# Swapping residues in an antibody Fv against HPr

The target was the phosphocarrier protein HPr from Anaerolineaceae.

Target sequence (residues unprefixed): MKELNIYLNNQSGLHARPAKNFVNFVKEYSSDIAVLHGGKKANGKSLISILTLGVESGSTIKIEITGEDEEAAFSSLKESIEKGLLGE

Starting Fv (H: heavy, L: light, each numbered sequentially): VH: QVQLQQSGAELVKPGASVKLSCKASGYTFDNHFMYWVKQRPGQGLEWIGEIDPEIDETNFNEKFKSKATLTVDKSSSTAYMQLSSLTSEDSAVYYCTRGFASGYWGQGTLVTVSA VL: DIQMTQSPASLSVSVGETVTITCRASENIGIRLAWYQQKQGKSPQLLVYAASNLADGVPSRFSGSGSGTQYSLKINSLQSEDFGSYYCQHSYGDHVTFGGGTKLEIK

Predicted starting complex, target first:
Amino acid sequence: MKELNIYLNNQSGLHARPAKNFVNFVKEYSSDIAVLHGGKKANGKSLISILTLGVESGSTIKIEITGEDEEAAFSSLKESIEKGLLGE
Amino acid sequence: QVQLQQSGAELVKPGASVKLSCKASGYTFDNHFMYWVKQRPGQGLEWIGEIDPEIDETNFNEKFKSKATLTVDKSSSTAYMQLSSLTSEDSAVYYCTRGFASGYWGQGTLVTVSA
Amino acid sequence: DIQMTQSPASLSVSVGETVTITCRASENIGIRLAWYQQKQGKSPQLLVYAASNLADGVPSRFSGSGSGTQYSLKINSLQSEDFGSYYCQHSYGDHVTFGGGTKLEIK
């Protein structure tokens, strides 16, 4: 299992376009993706689950990545977030 | 174990339509895009488009936008591609694949368009 | 749309030789590039993902490298089972593009 802790300094947190960008990105990987916030756990590959999580800007989330391709998924997701996957 | 089982070969006439299927098993169907790829005999691979089974949202290669229609049936974990107004240029093997980073492909469906 | 230029289109080589296949993207695609092998009459099989990661079960004689716009697939000490076609593929943004392919034939 690989973990990412991400501080959301974007305008929308994990709503609307950031949520869709995230979900579309992680759907390419075989690994299970979990997003944790406020004691809740969401399926990172489900747009509905992510939107229901209700993550606001200024929050920190944890992303857990587990699977055969977890190293590649971790590296690619980290790079993409750094390059603006979740927007400003 | 992930498996993508495609429907059998089709022999069809020009101007007709054909609907191809791709039945998925071994994973959560809604968690992954389903992609469709065309390969003419002796030619390379062409991306047709994809569908998100969770929300029924599609994205197409512009070349295929008026040719292909993508749908899913979540209850049977099956993706469909309909090809319309068939010509000899549509004679090809068509593949479904769950994702290019994951490497799971169907066995392909041969479509032959013959006058 | 991003254009993928794959070269060479074909190679005629002997078992034991080392082969390099290249792929050039018209724009920076980072590491979002994969390599596929396809044997005649079979589905494509993933060799390399994220430019340099070997897929499960792929022999270590295969290696991928590159980033940005230039990518290579290298096959060291080519085996008889390595003959077939090879494709690069990217999925940056909303679109997927394959390279034109490289047919690897026995000399």

All structures and binding changes were computed by a model judging predicted interfaces; none was measured.

## 1. H:Y35F

In the starting design, the first reference, H:Y35 of CDR-H1 hydrogen-bonded to E28. The computed call on H:Y35F was worse. Phenylalanine made no lasting contact, and although L:S91 picked up a hydrogen bond to E28, this apparently did not make up for the missing hydroxyl.

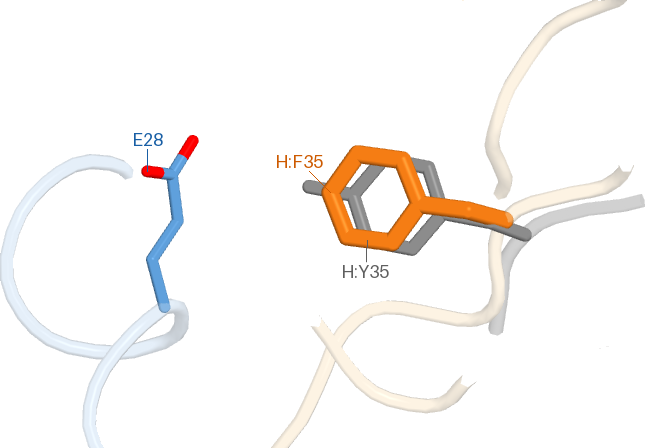
H:Y35F beside E28, with the old side chain gray, the new one orange and the target blue. Dashes in these pictures mark polar contacts in a single prediction; the description keeps to bonds found in a majority of the models.

## 2. H:H32W

H:H32 in CDR-H1 hydrogen-bonded to K45 and the K27 backbone. When introduced, H:H32W greatly impaired predicted binding. No reliable pose emerged, but tryptophan was probably too bulky to reproduce histidine's hydrogen bonds.

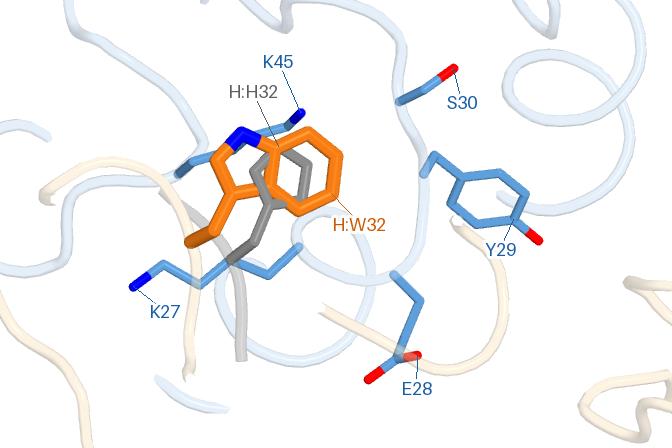
H:H32W among K27, E28, Y29, S30 and K45.

## 3. H:D30G/H:A101L/H:Y104F

H:D30 in CDR-H1 made a backbone hydrogen bond to K27, while in CDR-H3, H:A101 grazed E28 and H:Y104 grazed S30. This variant was a stronger predicted binder and became the reference, carrying all three swaps forward.

Glycine kept the backbone bond, H:L101 packed against E28 and Y29, and H:F104 made no persistent contact. Leucine's greater reach plausibly helped, though the swaps were not separated here.

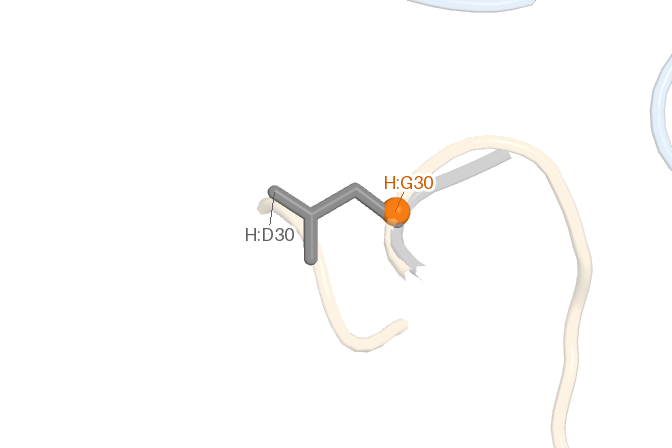
H:D30G, with no target residue near enough to draw.

## 4. H:N31Q/H:H32E/L:Y49R

H:N31 in CDR-H1 hydrogen-bonded to N43, H:H32 bonded to K27 and K45, and both rested against K45. Framework residue L:Y49 lay against D69 and A72. Together, these swaps sharply weakened modelled binding. The complex could not be placed with confidence; disturbing neighbouring polar contacts in CDR-H1 was one possible cause.

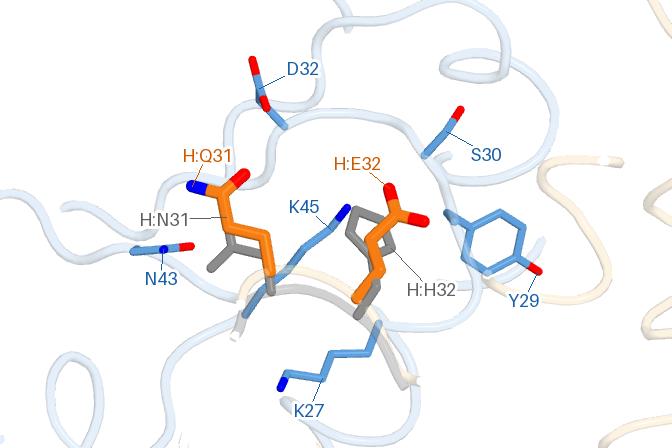
H:N31Q/H:H32E near K27, S30, N43 and K45.

## 5. H:H32L/H:I55L/H:R98K

H:H32 held K27 and K45, H:I55 in CDR-H2 brushed L47, and H:R98 in CDR-H3 hydrogen-bonded to S30. Predicted binding under these swaps was severely impaired. The pose was uncertain. A leucine side chain cannot supply histidine's hydrogen bonds, but the other swaps may also have contributed.

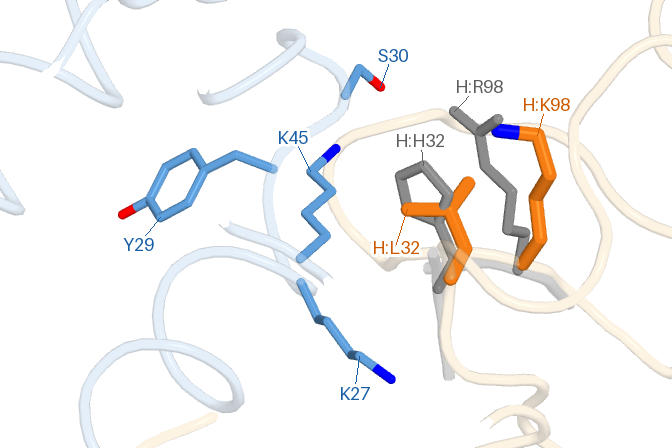
H:H32L/H:R98K overlaid on the earlier pose, near K27, S30 and K45.

## 6. H:N31R

H:N31 hydrogen-bonded to N43 and leaned on K45. Under H:N31R, computed binding was far worse. There was no dependable pose to inspect, but a long, positive side chain beside K45 likely suited neither the space nor the charge.

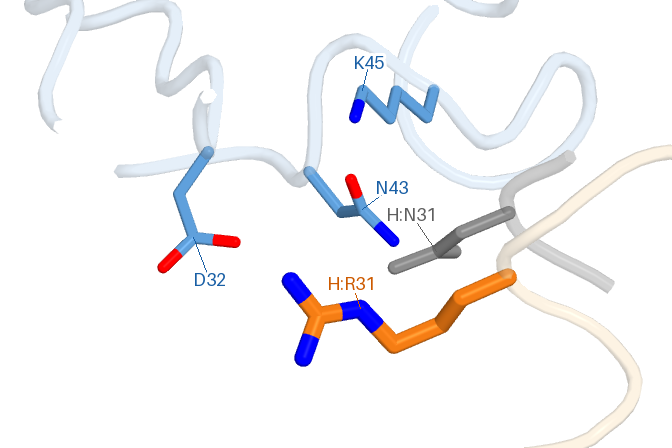
H:N31R overlaid on the earlier pose, near D32, N43 and K45.

## 7. H:Y35F/H:D52A/L:Y49K

H:Y35 only grazed E28 in this reference, H:D52 in CDR-H2 formed a salt bridge with K27, and L:Y49 contacted D69 and A72. The computed call on the trio was far worse. No trustworthy complex resulted. Losing the salt bridge was a reasonable suspect, though it was not tested alone.

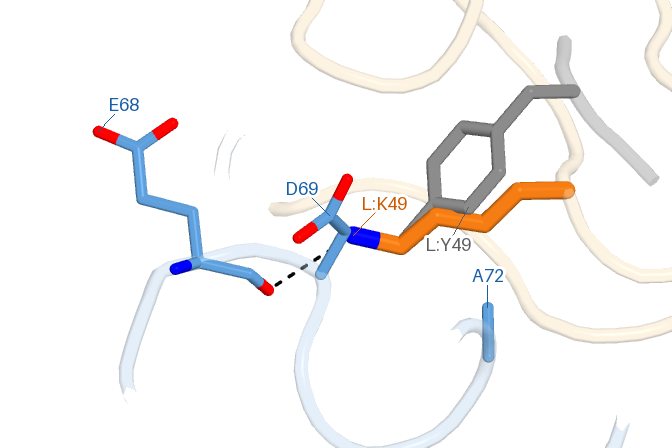
L:Y49K near E68, D69 and A72.

## 8. H:L101G

H:L101 packed against E28 and Y29. Introducing H:L101G impaired predicted binding. Glycine merely brushed S30, and new packing between H:H32 and S30 did not compensate. This supported the idea that leucine's nonpolar bulk usefully covered the end of the target helix.

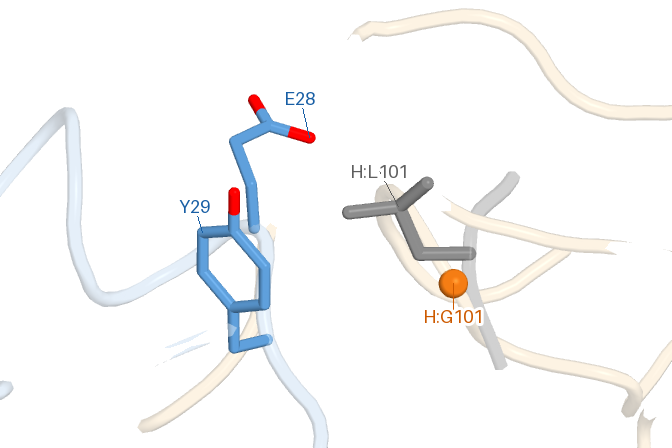
H:L101G beside E28 and Y29.

## 9. H:F33Y/H:E54V/H:S102Y

H:F33 in CDR-H1 lay against N24 and K27, and H:S102 in CDR-H3 skimmed S30. H:E54 in CDR-H2 formed a salt bridge with K27, hydrogen-bonded to S46 and the L47 and I48 backbone, and rested on S46 and I48.

The variant was predicted to be a much weaker binder than the reference. Its pose was unresolved. Valine could not replace glutamate's polar network, and either tyrosine might have added crowding.

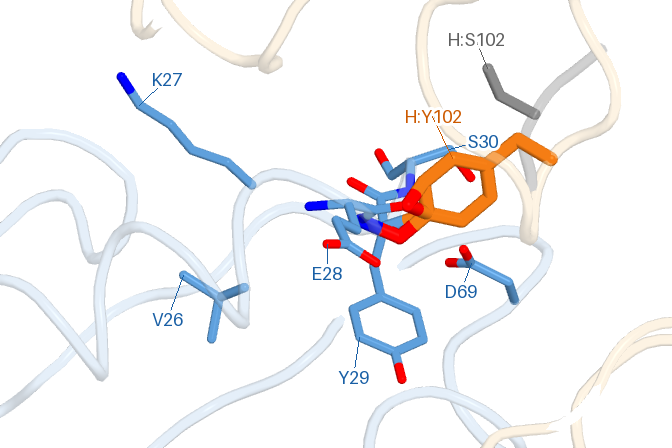
H:S102Y near E28, Y29, S30 and D69.

## 10. H:F33L/H:E54I/H:L101I

H:F33 touched N24 and K27, H:E54 linked K27 with S46 through I48, and H:L101 covered E28 and Y29. These aliphatic swaps greatly weakened computed binding. No convincing pose was found. As in the previous variant, removal of the H:E54 carboxylate was a likely but unproven cause.

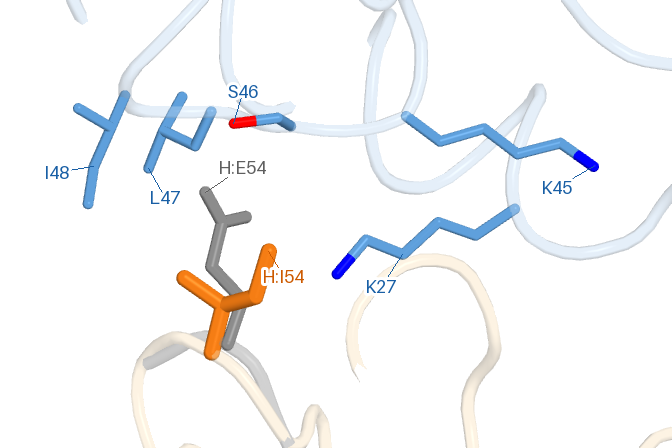
H:E54I overlaid on the earlier pose, near K27, S46, L47 and I48.

## 11. H:G30V/H:F33L/L:D56G

H:G30 made its backbone bond to K27, H:F33 contacted N24 and K27, and L:D56 in CDR-L2 sat near the similarly charged E68. Predicted binding under these swaps was roughly preserved, and the reference stayed.

Valine kept the backbone bond, H:L33 touched only K27, and H:L101 lost its packing with E28. Meanwhile the like-charge pairing vanished, H:Y35 packed against E28, and L:I31 reached S76. Gains and losses may have cancelled. Tolerance of H:F33L here suggested that the previous result owed more to its companions.

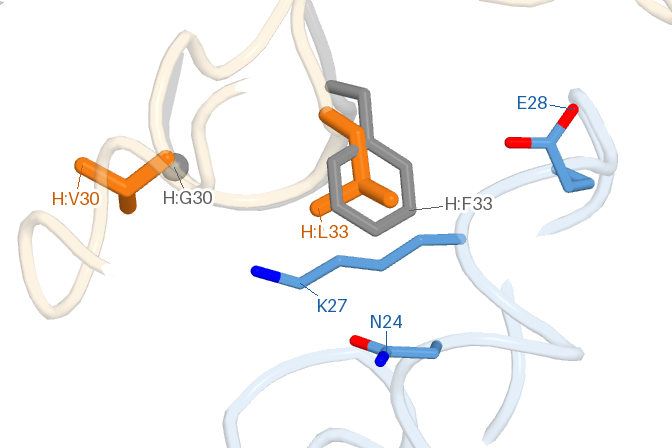
H:G30V/H:F33L near N24, K27 and E28.

## 12. H:Y35N

H:Y35 was in only marginal contact with E28. Under H:Y35N, modelled binding was essentially unaffected, and the swap was not kept. Asparagine made no stable contact, H:H32 packed against S30, and H:E50 lay near the like-charged E28. Unlike in the starting design, tyrosine had no hydrogen bond to lose, which probably made it easier to replace.

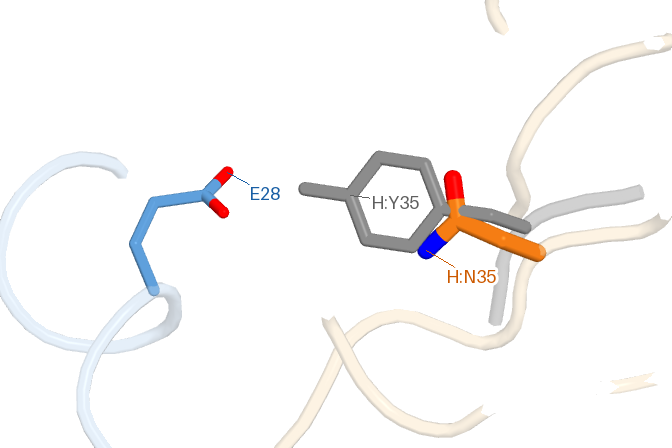
H:Y35N beside E28.

## 13. H:R98E

H:R98 hydrogen-bonded to S30. The computed call on H:R98E was far worse. The model settled on no clear pose. The charge reversal removed a hydrogen-bond donor and may have introduced repulsion from acidic target residues such as E28 and D69.

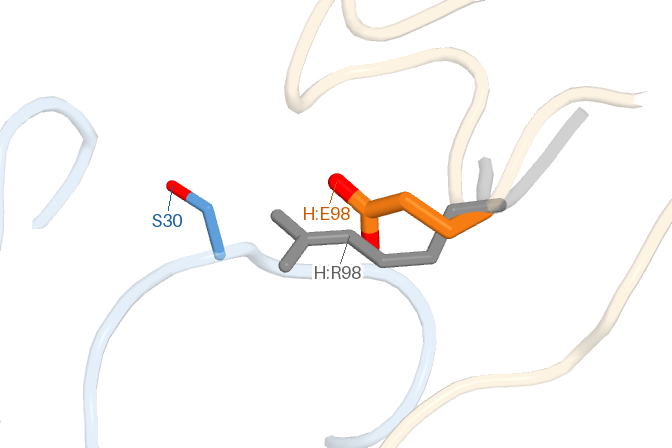
H:R98E beside S30.

## 14. H:E57W

H:E57 in CDR-H2 formed a salt bridge with K20. Once introduced, H:E57W severely impaired predicted binding. Contacts could not be read reliably, but trading a charge pair for a bulky neutral ring was the likely cost.

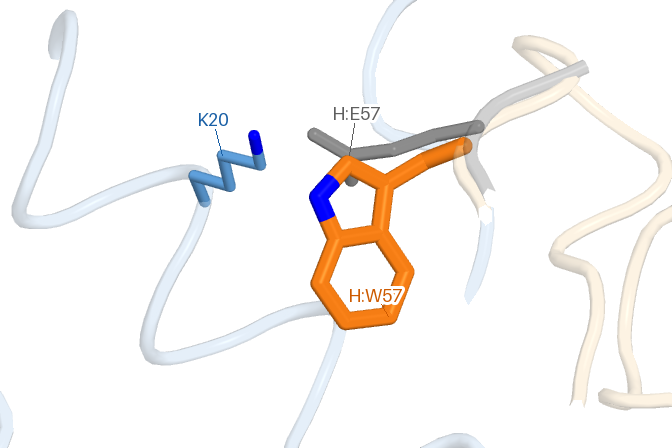
H:E57W overlaid on the earlier pose, beside K20.

## 15. L:Y49L

L:Y49 rested against D69 and A72. The L:Y49L variant was a stronger predicted binder than the reference and replaced it.

Leucine kept both contacts and added Y29. Further packing appeared between H:Y35 and E28, L:R32 and F25, and L:N53 and A72. The smaller nonpolar side chain may have let the two surfaces settle closer together.

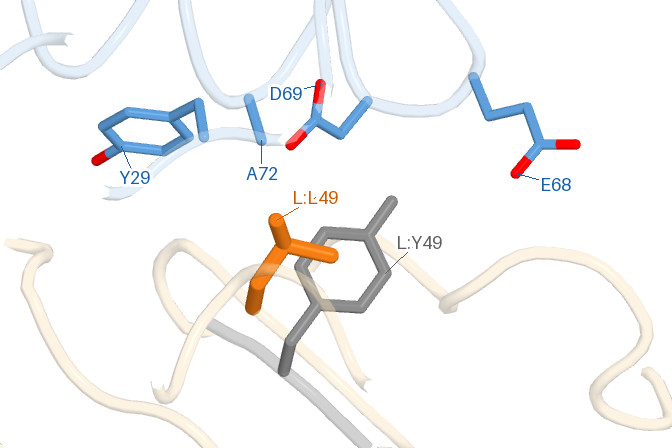
L:Y49L among Y29, E68, D69 and A72.

## 16. H:L101G

In the new reference, H:L101 still covered E28 and Y29. The truncating swap H:L101G again weakened predicted binding. Glycine only skimmed E28, S30 and D69, and although H:D52 gained packing with K27, H:Y35 lost both its hydrogen bond and its packing with E28. Leucine thus seemed to support neighbouring contacts as well as making its own.

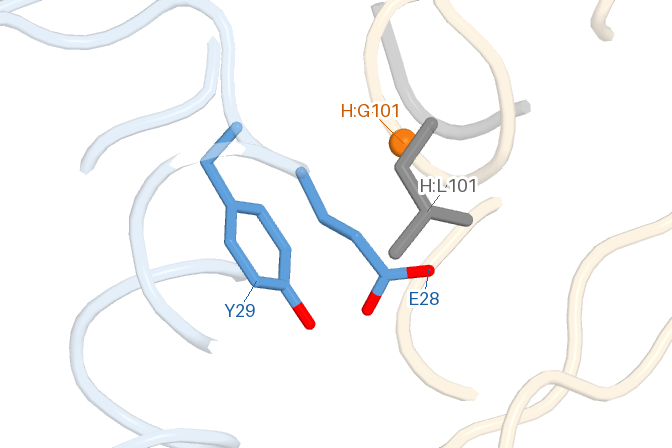
H:L101G next to E28 and Y29.

## 17. H:D52Q/H:L101T/L:A50T

H:D52 paired with K27, H:L101 lay on E28 and Y29, and L:A50 in CDR-L2 touched A72. Computed binding under these swaps was greatly impaired. Without a credible pose, the lost charge, reduced nonpolar cover and crowding at A72 all remained possible explanations.

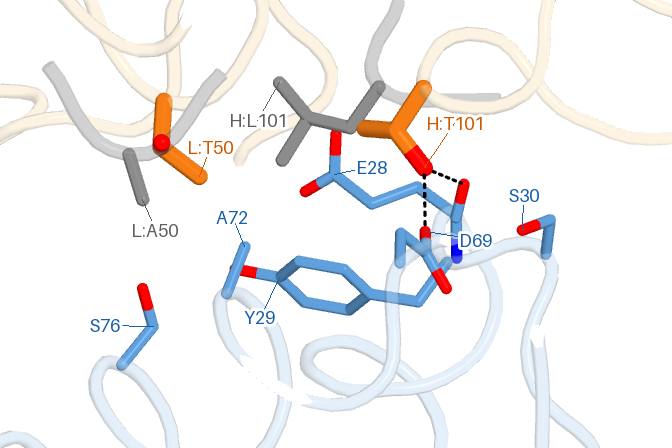
H:L101T/L:A50T near E28, Y29, D69 and A72.

## 18. H:Y35I/H:D52R/H:S102N

H:Y35 hydrogen-bonded to and packed against E28, H:D52 paired with K27, and H:S102 grazed E28 and S30. Under these swaps, predicted binding was far worse. No firm pose emerged. Arginine might have repelled K27, while isoleucine lacked the hydroxyl to bond with E28.

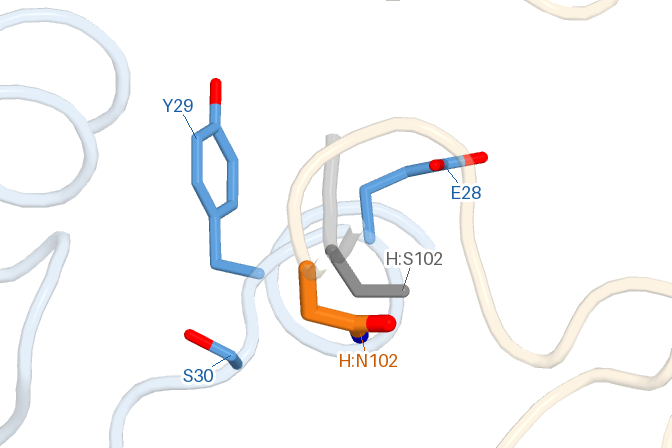
H:S102N overlaid on the earlier pose, near E28, Y29 and S30.

## What HPr wants from a binder

The best design overall was variant 15, carrying H:D30G/H:A101L/H:Y104F/L:Y49L. It was predicted to bind better than the start, with a confidently modelled interface.

Final sequence: VH: QVQLQQSGAELVKPGASVKLSCKASGYTFGNHFMYWVKQRPGQGLEWIGEIDPEIDETNFNEKFKSKATLTVDKSSSTAYMQLSSLTSEDSAVYYCTRGFLSGFWGQGTLVTVSA VL: DIQMTQSPASLSVSVGETVTITCRASENIGIRLAWYQQKQGKSPQLLVLAASNLADGVPSRFSGSGSGTQYSLKINSLQSEDFGSYYCQHSYGDHVTFGGGTKLEIK

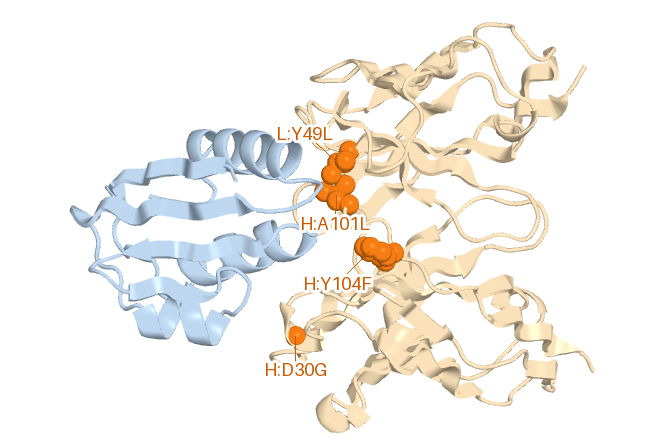
The final complex, with the target pale blue, the binder pale orange and side chains that differ from the start as orange spheres.

The predictions favored an acidic CDR-H2 facing the target's lysines: H:D52 and H:E54 at K27, and H:E57 at K20, though only H:E57 was swapped alone. They also favored compact hydrogen-bonding residues at H:N31 and H:H32, and arginine over glutamate at H:98, even though its S30 bond was not among the final contacts.

Around Y29, they favored leucine at both H:101 and L:49, with tyrosine at H:35 whenever its hydroxyl reached E28. H:30, H:33 and L:56 tolerated a joint change. The swaps to avoid, on these predictions, were those that put bulky residues at H:31 or H:32, removed the CDR-H2 acids, reversed the charge at H:98 or stripped the side chain from H:101.